Sequence variants of a nanobody against RsfS

The target was ribosomal silencing factor RsfS: MQGQALQDFVIDKVDDLKAQDIVALNVQGKSSITDYMVICTGTSTRHVASIADHVVQSSRAAGLIPLGVEGESAADWVVVDLGDVMVHVMQEESRQLYELEKLWG

The starting nanobody, numbered sequentially, was: QVQLVESGGALVQPGGSLRLSCAASGFSVRYSIVRWYRQAPGKEREWVAYIFGSGGRTSYEDSVKGRFTISRDDARNTVYLQMNSLKPEDTAVYYCAKVDIVYDFVIVESWGQGTQVTVSS

In silico complex, binder last:
């Protein structure tokens, strides 16, 4: 499972746990790191951690071992690297900062 | 394949209202960034409004704030632009587009074919 199909899988998994403000981005040819992104928001550090863990465990169950997981211990902003898809799970404060400085300026 | 089809463009009088529709296929409007753009004759295409993400967050270009409202119907996979208090300077071809906003820049992944809005007496 790869490319847009993997992105759709990730969207389903973050939505399973009621992730907020889910945004799917296509960054093919614009990023050297990944082809697709899924960005979403959790309401607490526990919620962020649960969403990220669900993505990780569901990915493993589908036969795709994550390349990396960062930010798990603090869980205010967790990144799951699935290769073709980069998943960002953030608390609202981190999401606002990310959007002001990275997406909207 | 990603497709967007605009409809609803018409000739209206100044002060009138019009609702544009953007029917999308090949992607989910719920999880995407969709922008309305417009292009007046002899001018560059400019953004008008956008709606993004499952939270339905919106933003507007200053000249249309308070007059235009972007919205969407996730079940019909359709984005709308409600245009009120229309002025002759709103005359343009209106396009919807699926965009990606990454790292400091906006990338248009796909354009619709456009729908003509003409505001004149």
């Amino acid at each position: 499972m790869q490319g847009q199909a993997l992105q759709d899988f990730v969207i389903d998994k973050v939505d399973d746990l009621k992730a907020q403000d889910i945004v799917a981005l296509n960054v093919q040819g614009k990023s050297s790191i990944t082809d697709y992104m899924v960005i979403c928001t959790g309401t607490s550090t526990r919620h962020v951690a649960s969403i990220a863990d669900h993505v990780v465990q569901s990915s493993r169950a589908a036969g795709l071992i994550p390349l990396g997981v960062e930010g798990e211990s603090a869980a205010d902003w967790v990144v799951v690297d699935l290769g073709d898809v980069m998943v960002h799970v953030m608390q609202e404060e981190s999401r606002q900062l990310y959007e002001l400085e990275k997406l909207w300026g | 394949q990603v497709q967007l089809v605009e409809s609803g463009g018409a000739l209206v009088q100044p002060g009138g209202s019009l609702r544009l529709s953007c029917a999308a296929s090949g992607f989910s409007v719920r999880y995407s960034i969709v922008r309305w753009y417009r292009q007046a004759p002899g001018k560059e295409r400019e953004w008008v409004a956008y709606i993004f993400g499952s939270g339905g967050r919106t933003s507007y270009e200053d000249s249309v704030k308070g007059r235009f409202t972007i919205s969407r119907d996730d079940a019909r996979n359709t984005v709308y632009l409600q245009m009120n208090s229309l002025k002759p300077e709103d005359t343009a071809v209106y396009y919807c587009a699926k965009v990606d906003i990454v790292y400091d820049f906006v990338i248009v992944e796909s354009w619709g074919q456009g729908t003509q809005v003409t505001v004149s007496s």

All structures and binding effects described here were computed, and none was measured in a laboratory.

The first design carried I107F in the nanobody's CDR3, and its predicted binding was stronger than that of the start. Both side chains lay against target K30, and the aromatic ring may have offered a broader surface to the lysine's hydrocarbon stem. Elsewhere, binder R57 gained a salt bridge to target E92, while binder Y50 lost contact with target W104. This design became the running best.

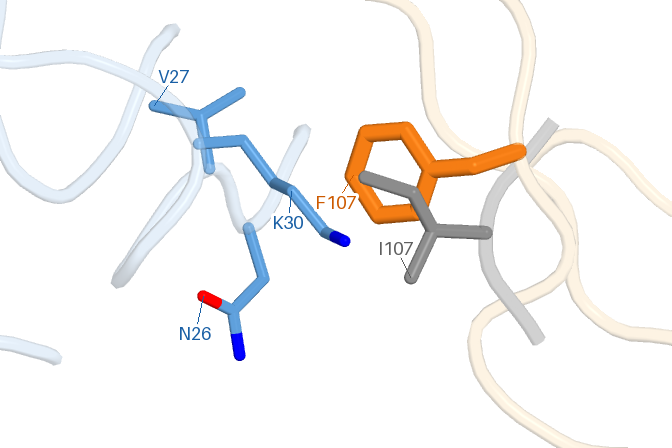
I107F near target N26, V27 and K30, with the old side chain in gray, the new one in orange and target residues in blue. Each close-up shows one of several predicted models, with close polar atoms joined by dashes; only those that persist from model to model count as bonds in the text.

With S54T in CDR2, predicted affinity decreased. Serine had rested against target I22 and hydrogen bonded to the backbone of target D21 and I22. Threonine kept all of this, so the contacts did not explain the decline, although its extra methyl group may have fitted awkwardly so near the target loop. S54 stayed.

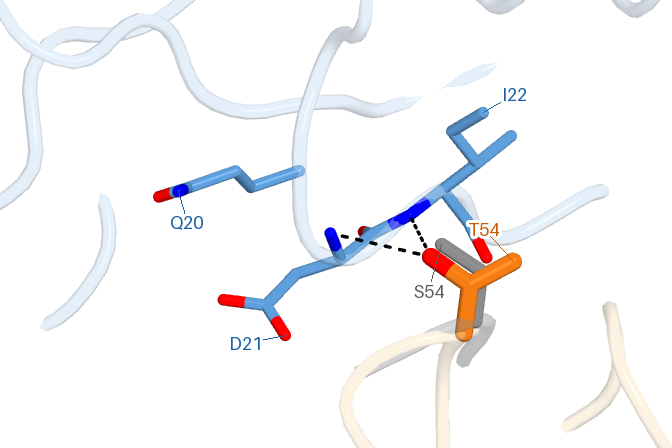
S54T beside target Q20, D21 and I22.

V106D in CDR3 left predicted binding about the same. Valine had only grazed target K102, and aspartate made no lasting contact, while binder Y50 and F52 picked up contacts with target W104. The position seemed peripheral enough to tolerate a charge, and the mutation was not kept.

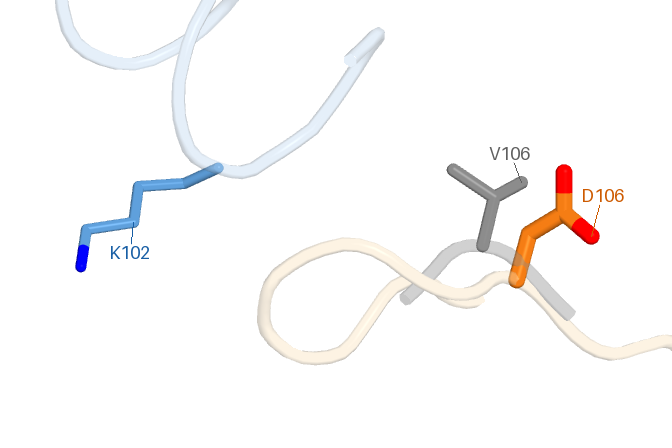
V106D with target K102.

The design with I101P, also in CDR3, was predicted to bind more weakly than the running best and was dropped. Isoleucine had leaned against target K102 and L103, but the proline variant could not be placed reliably, leaving its contacts unknown. Proline restricts the backbone and removes an amide hydrogen, so it may have distorted the loop.

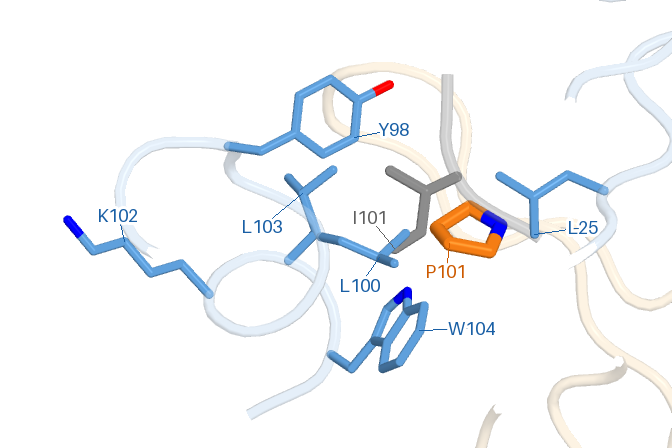
I101P among target L25, K102, L103 and W104.

F105E in CDR3 made predicted binding much stronger. Neither phenylalanine nor glutamate held a consistent contact with the target, so the contacts offered no explanation. One possibility is that a charged side chain suited an exposed loop position better than a large hydrophobic one. The mutation joined I107F in the running best.

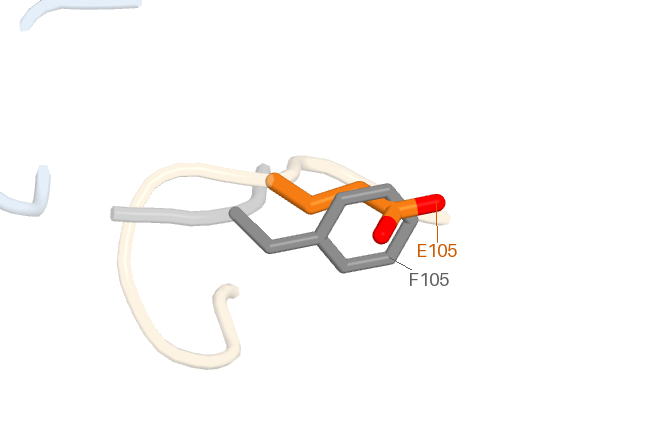
F105E, with no target residue near enough to be drawn.

When V102Y was introduced in CDR3, predicted affinity increased. Valine had touched target V27 and K30. The longer tyrosine kept both, reached target S31 and M37, and hydrogen bonded to S31, which suggests that a ring with a polar tip suited this partly hydrophobic, partly polar patch. Binder E105 also now lay against target K30 and formed a salt bridge with it. The running best moved forward with I107F, F105E and V102Y.

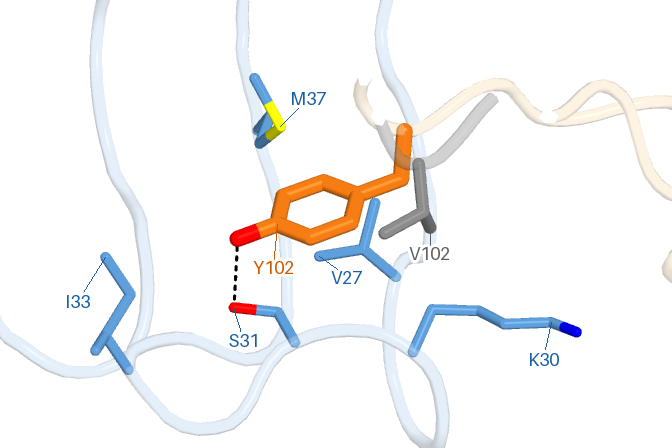
V102Y among target V27, K30, S31 and M37.

I33N in the binder's CDR1 weakened predicted binding and was set aside. Isoleucine had covered a hydrophobic patch formed by target V23, L25 and W104, whereas asparagine merely brushed W104. A hydrogen bond from binder Y31 to target D15 also disappeared. A polar amide was probably a poor match for this oily surface.

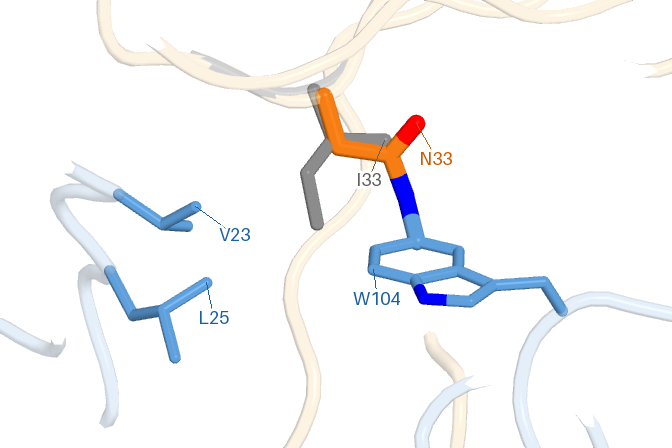
Binder I33N facing target V23, L25 and W104.

Predicted affinity was essentially unchanged by R57K in CDR2. In the running best, arginine formed a salt bridge with target D21, and lysine paired with target E99 instead. With several acidic partners nearby, either positive side chain could apparently find one. R57 was retained.

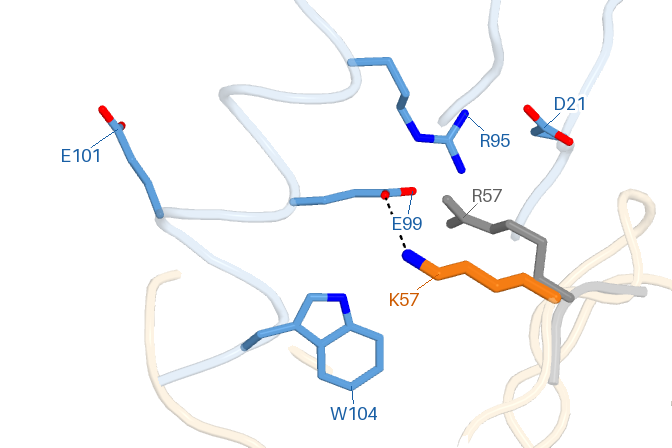
R57K near target D21, R95 and E99.

The D100G design, altered in CDR3, was predicted to bind more weakly. Aspartate had sat against target L25 and N26 and hydrogen bonded to the N26 backbone, while glycine kept only a faint contact with L25. Binder E109 shifted its hydrogen bond from the side chain of N26 to its backbone, which apparently did not make up for the loss. D100 stayed.

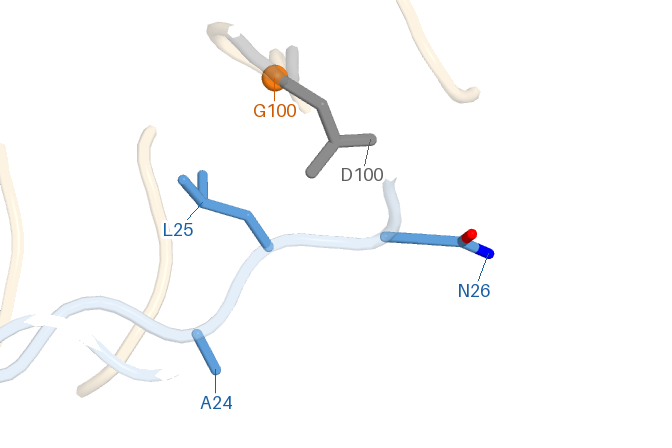
D100G alongside target A24, L25 and N26.

Y31M in CDR1 caused a large decrease in predicted affinity and was discarded. Methionine preserved the contacts with target I11 and I22 and the backbone-to-backbone hydrogen bond with target A24. It could not reproduce the tyrosine's hydrogen bond to target D15. Hydrophobic bulk alone thus seemed insufficient, though this mutation could not separate the value of the hydroxyl from that of the rigid ring.

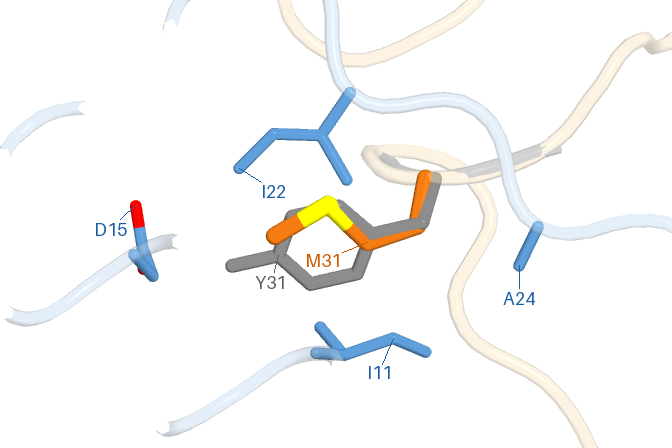
Y31M with target I11, D15, I22 and A24.

With S54I in CDR2, predicted binding was much weaker. Isoleucine still touched target I22, but the hydrogen bonds to the D21 and I22 backbone were gone, including the one made by the binder's own main chain. A branched side chain without a hydroxyl probably held the two backbones apart. The running best kept serine.

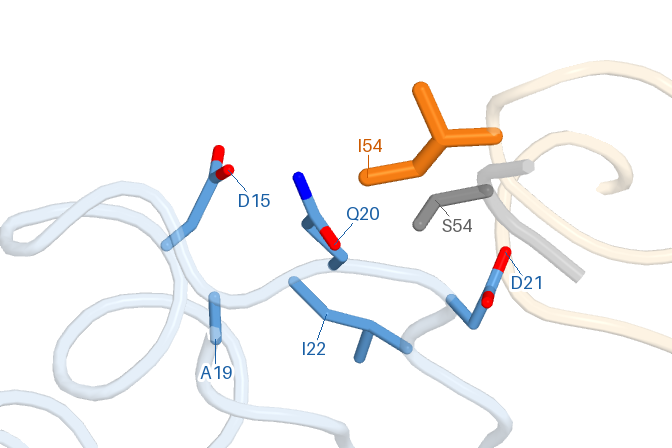
S54I near target D15, Q20, D21 and I22.

S54G, at the same position, sharply decreased predicted affinity and was also rejected. Glycine only skimmed target D21 and I22 and made none of serine's hydrogen bonds. Neighboring binder G55 gained a backbone hydrogen bond to D21, but binder Y31 lost its bond to target D15. Since glycine adds no bulk, small size was evidently not enough, and the hydroxyl itself appeared to matter.

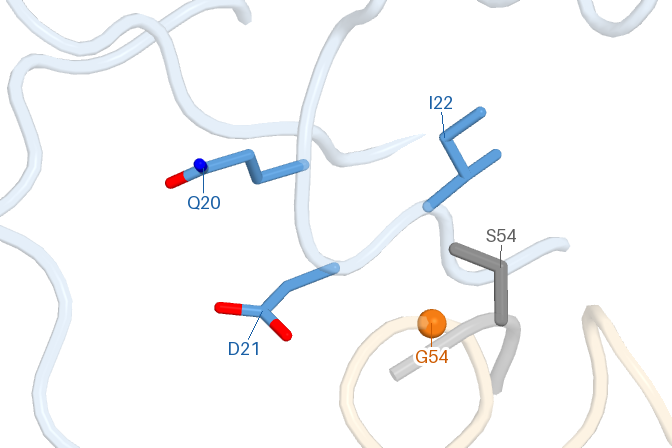
S54G beside target Q20, D21 and I22.

The design with I101L in CDR3 was predicted to bind about as tightly as the running best, in which isoleucine now lay against target L25 and W104. Leucine kept both and added target L100, while binder R35, V99 and V106 gained contacts with W104. A longer set of contacts therefore did not guarantee a better prediction, and I101 remained.

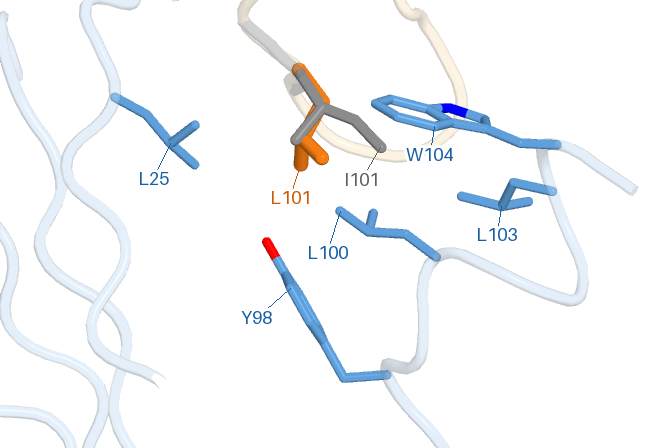
I101L among target L25, L100, L103 and W104.

S54W in CDR2 made predicted binding far weaker. Tryptophan gave up the hydrogen bonds to target D21 and I22 and settled against target V23 and R95. Binder Y50 gained a hydrogen bond to the backbone of target L103, but binder Y31 lost its bond to target D15 and binder F52 left V23. The large ring seemed to have shifted the surrounding interface, and it was not kept.

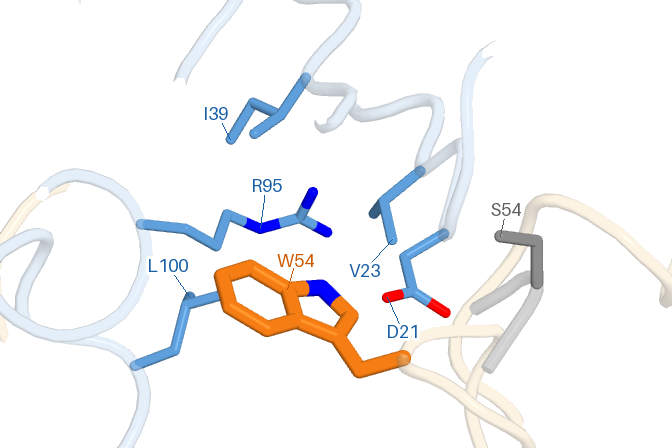
S54W near target D21, V23 and R95, with the old binder laid onto the new pose.

Predicted affinity decreased greatly with G53R in CDR2, so glycine stayed. It had made only glancing contact with target I22 and V23, and the arginine variant gave no trustworthy arrangement to compare. There may have been no room for a long side chain, or the loop may have needed a backbone shape that glycine adopts easily.

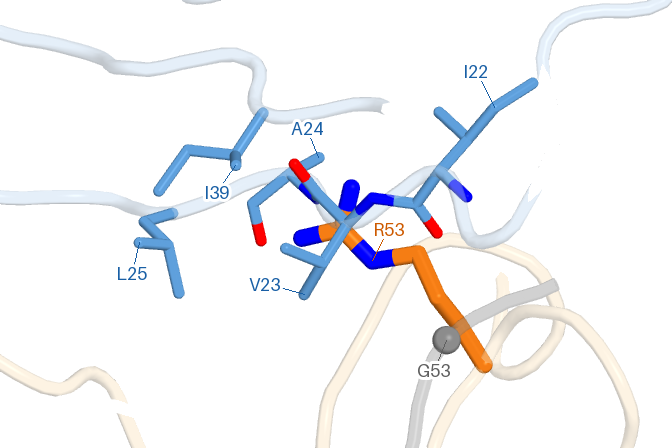
G53R near target I22, V23, A24 and L25, with the variant laid onto the earlier design's pose.

Y103R in CDR3 made no clear difference to predicted binding. Tyrosine had lightly touched target L103, whereas arginine made a backbone hydrogen bond with target K102. Neither side chain seemed to contribute much, and the running best was unchanged.

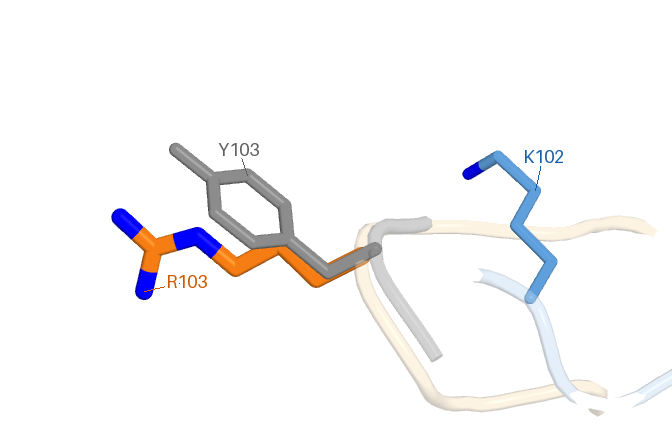
Y103R with target K102.

The G53V design, altered in CDR2, was predicted to bind much more weakly and was dropped. Valine made fuller contact with target V23 than glycine had, but binder I33 and F52 both lost their hold on that residue, and binder Y31 lost its hydrogen bond to target D15. Together with the arginine result, this suggested that a side chain here disturbs the fit of its neighbors.

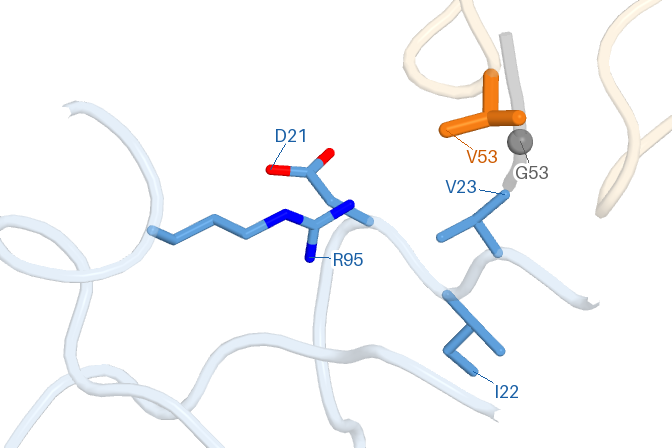
G53V beside target D21, I22, V23 and R95.

F107T in CDR3 gave weaker predicted binding, and phenylalanine was retained. Threonine still touched target K30, so no lost partner explained the result. Phenylalanine had now outranked both isoleucine and threonine, consistent with a broad ring covering the lysine better than a smaller, branched side chain.

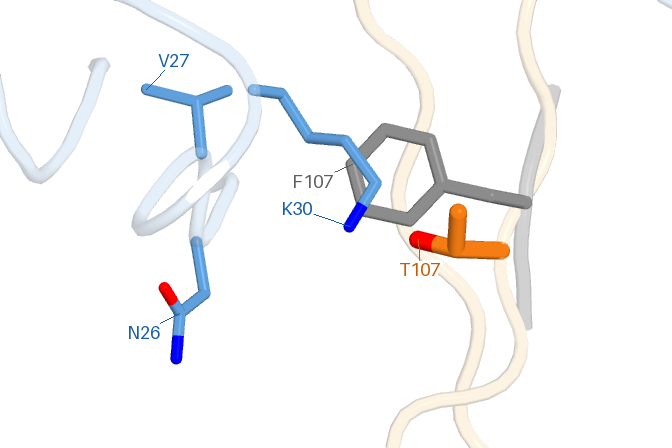
F107T near target N26, V27 and K30.

The best design overall combined V102Y, F105E and I107F. It had a confidently modelled interface and was predicted to bind much more tightly than the start. Its sequence was: QVQLVESGGALVQPGGSLRLSCAASGFSVRYSIVRWYRQAPGKEREWVAYIFGSGGRTSYEDSVKGRFTISRDDARNTVYLQMNSLKPEDTAVYYCAKVDIYYDEVFVESWGQGTQVTVSS

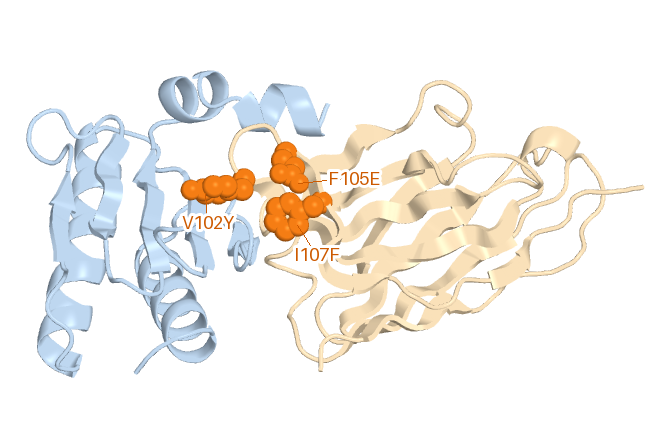
The whole final complex, with the target in pale blue, the binder in pale orange and the side chains of V102Y, F105E and I107F as orange spheres.

Against RsfS, the predictions favored a binder that followed the target from D21 to N26 with hydrogen bonds to its backbone. On the binder, this meant the small hydroxyl of S54, the aspartate at 100, and tyrosine at 31, which also reached target D15, along with glycine at 53 to leave room. The hydrophobic surface of target V23, L25 and W104 suited nonpolar partners, namely binder I33 and isoleucine or leucine at 101. Binder Y50 and F52 also sat there but were never varied.

Around target K30, the predictions favored aromatic rings at binder positions 102 and 107, tyrosine and phenylalanine respectively, with glutamate at 105. Binder position 57 accepted either arginine or lysine, and 103 and 106 tolerated the charged residues tried. The changes to avoid were adding a side chain at 53, replacing serine at 54, trading tyrosine for methionine at 31, putting a polar residue at 33 or proline at 101, and shrinking the side chain at 100 or 107.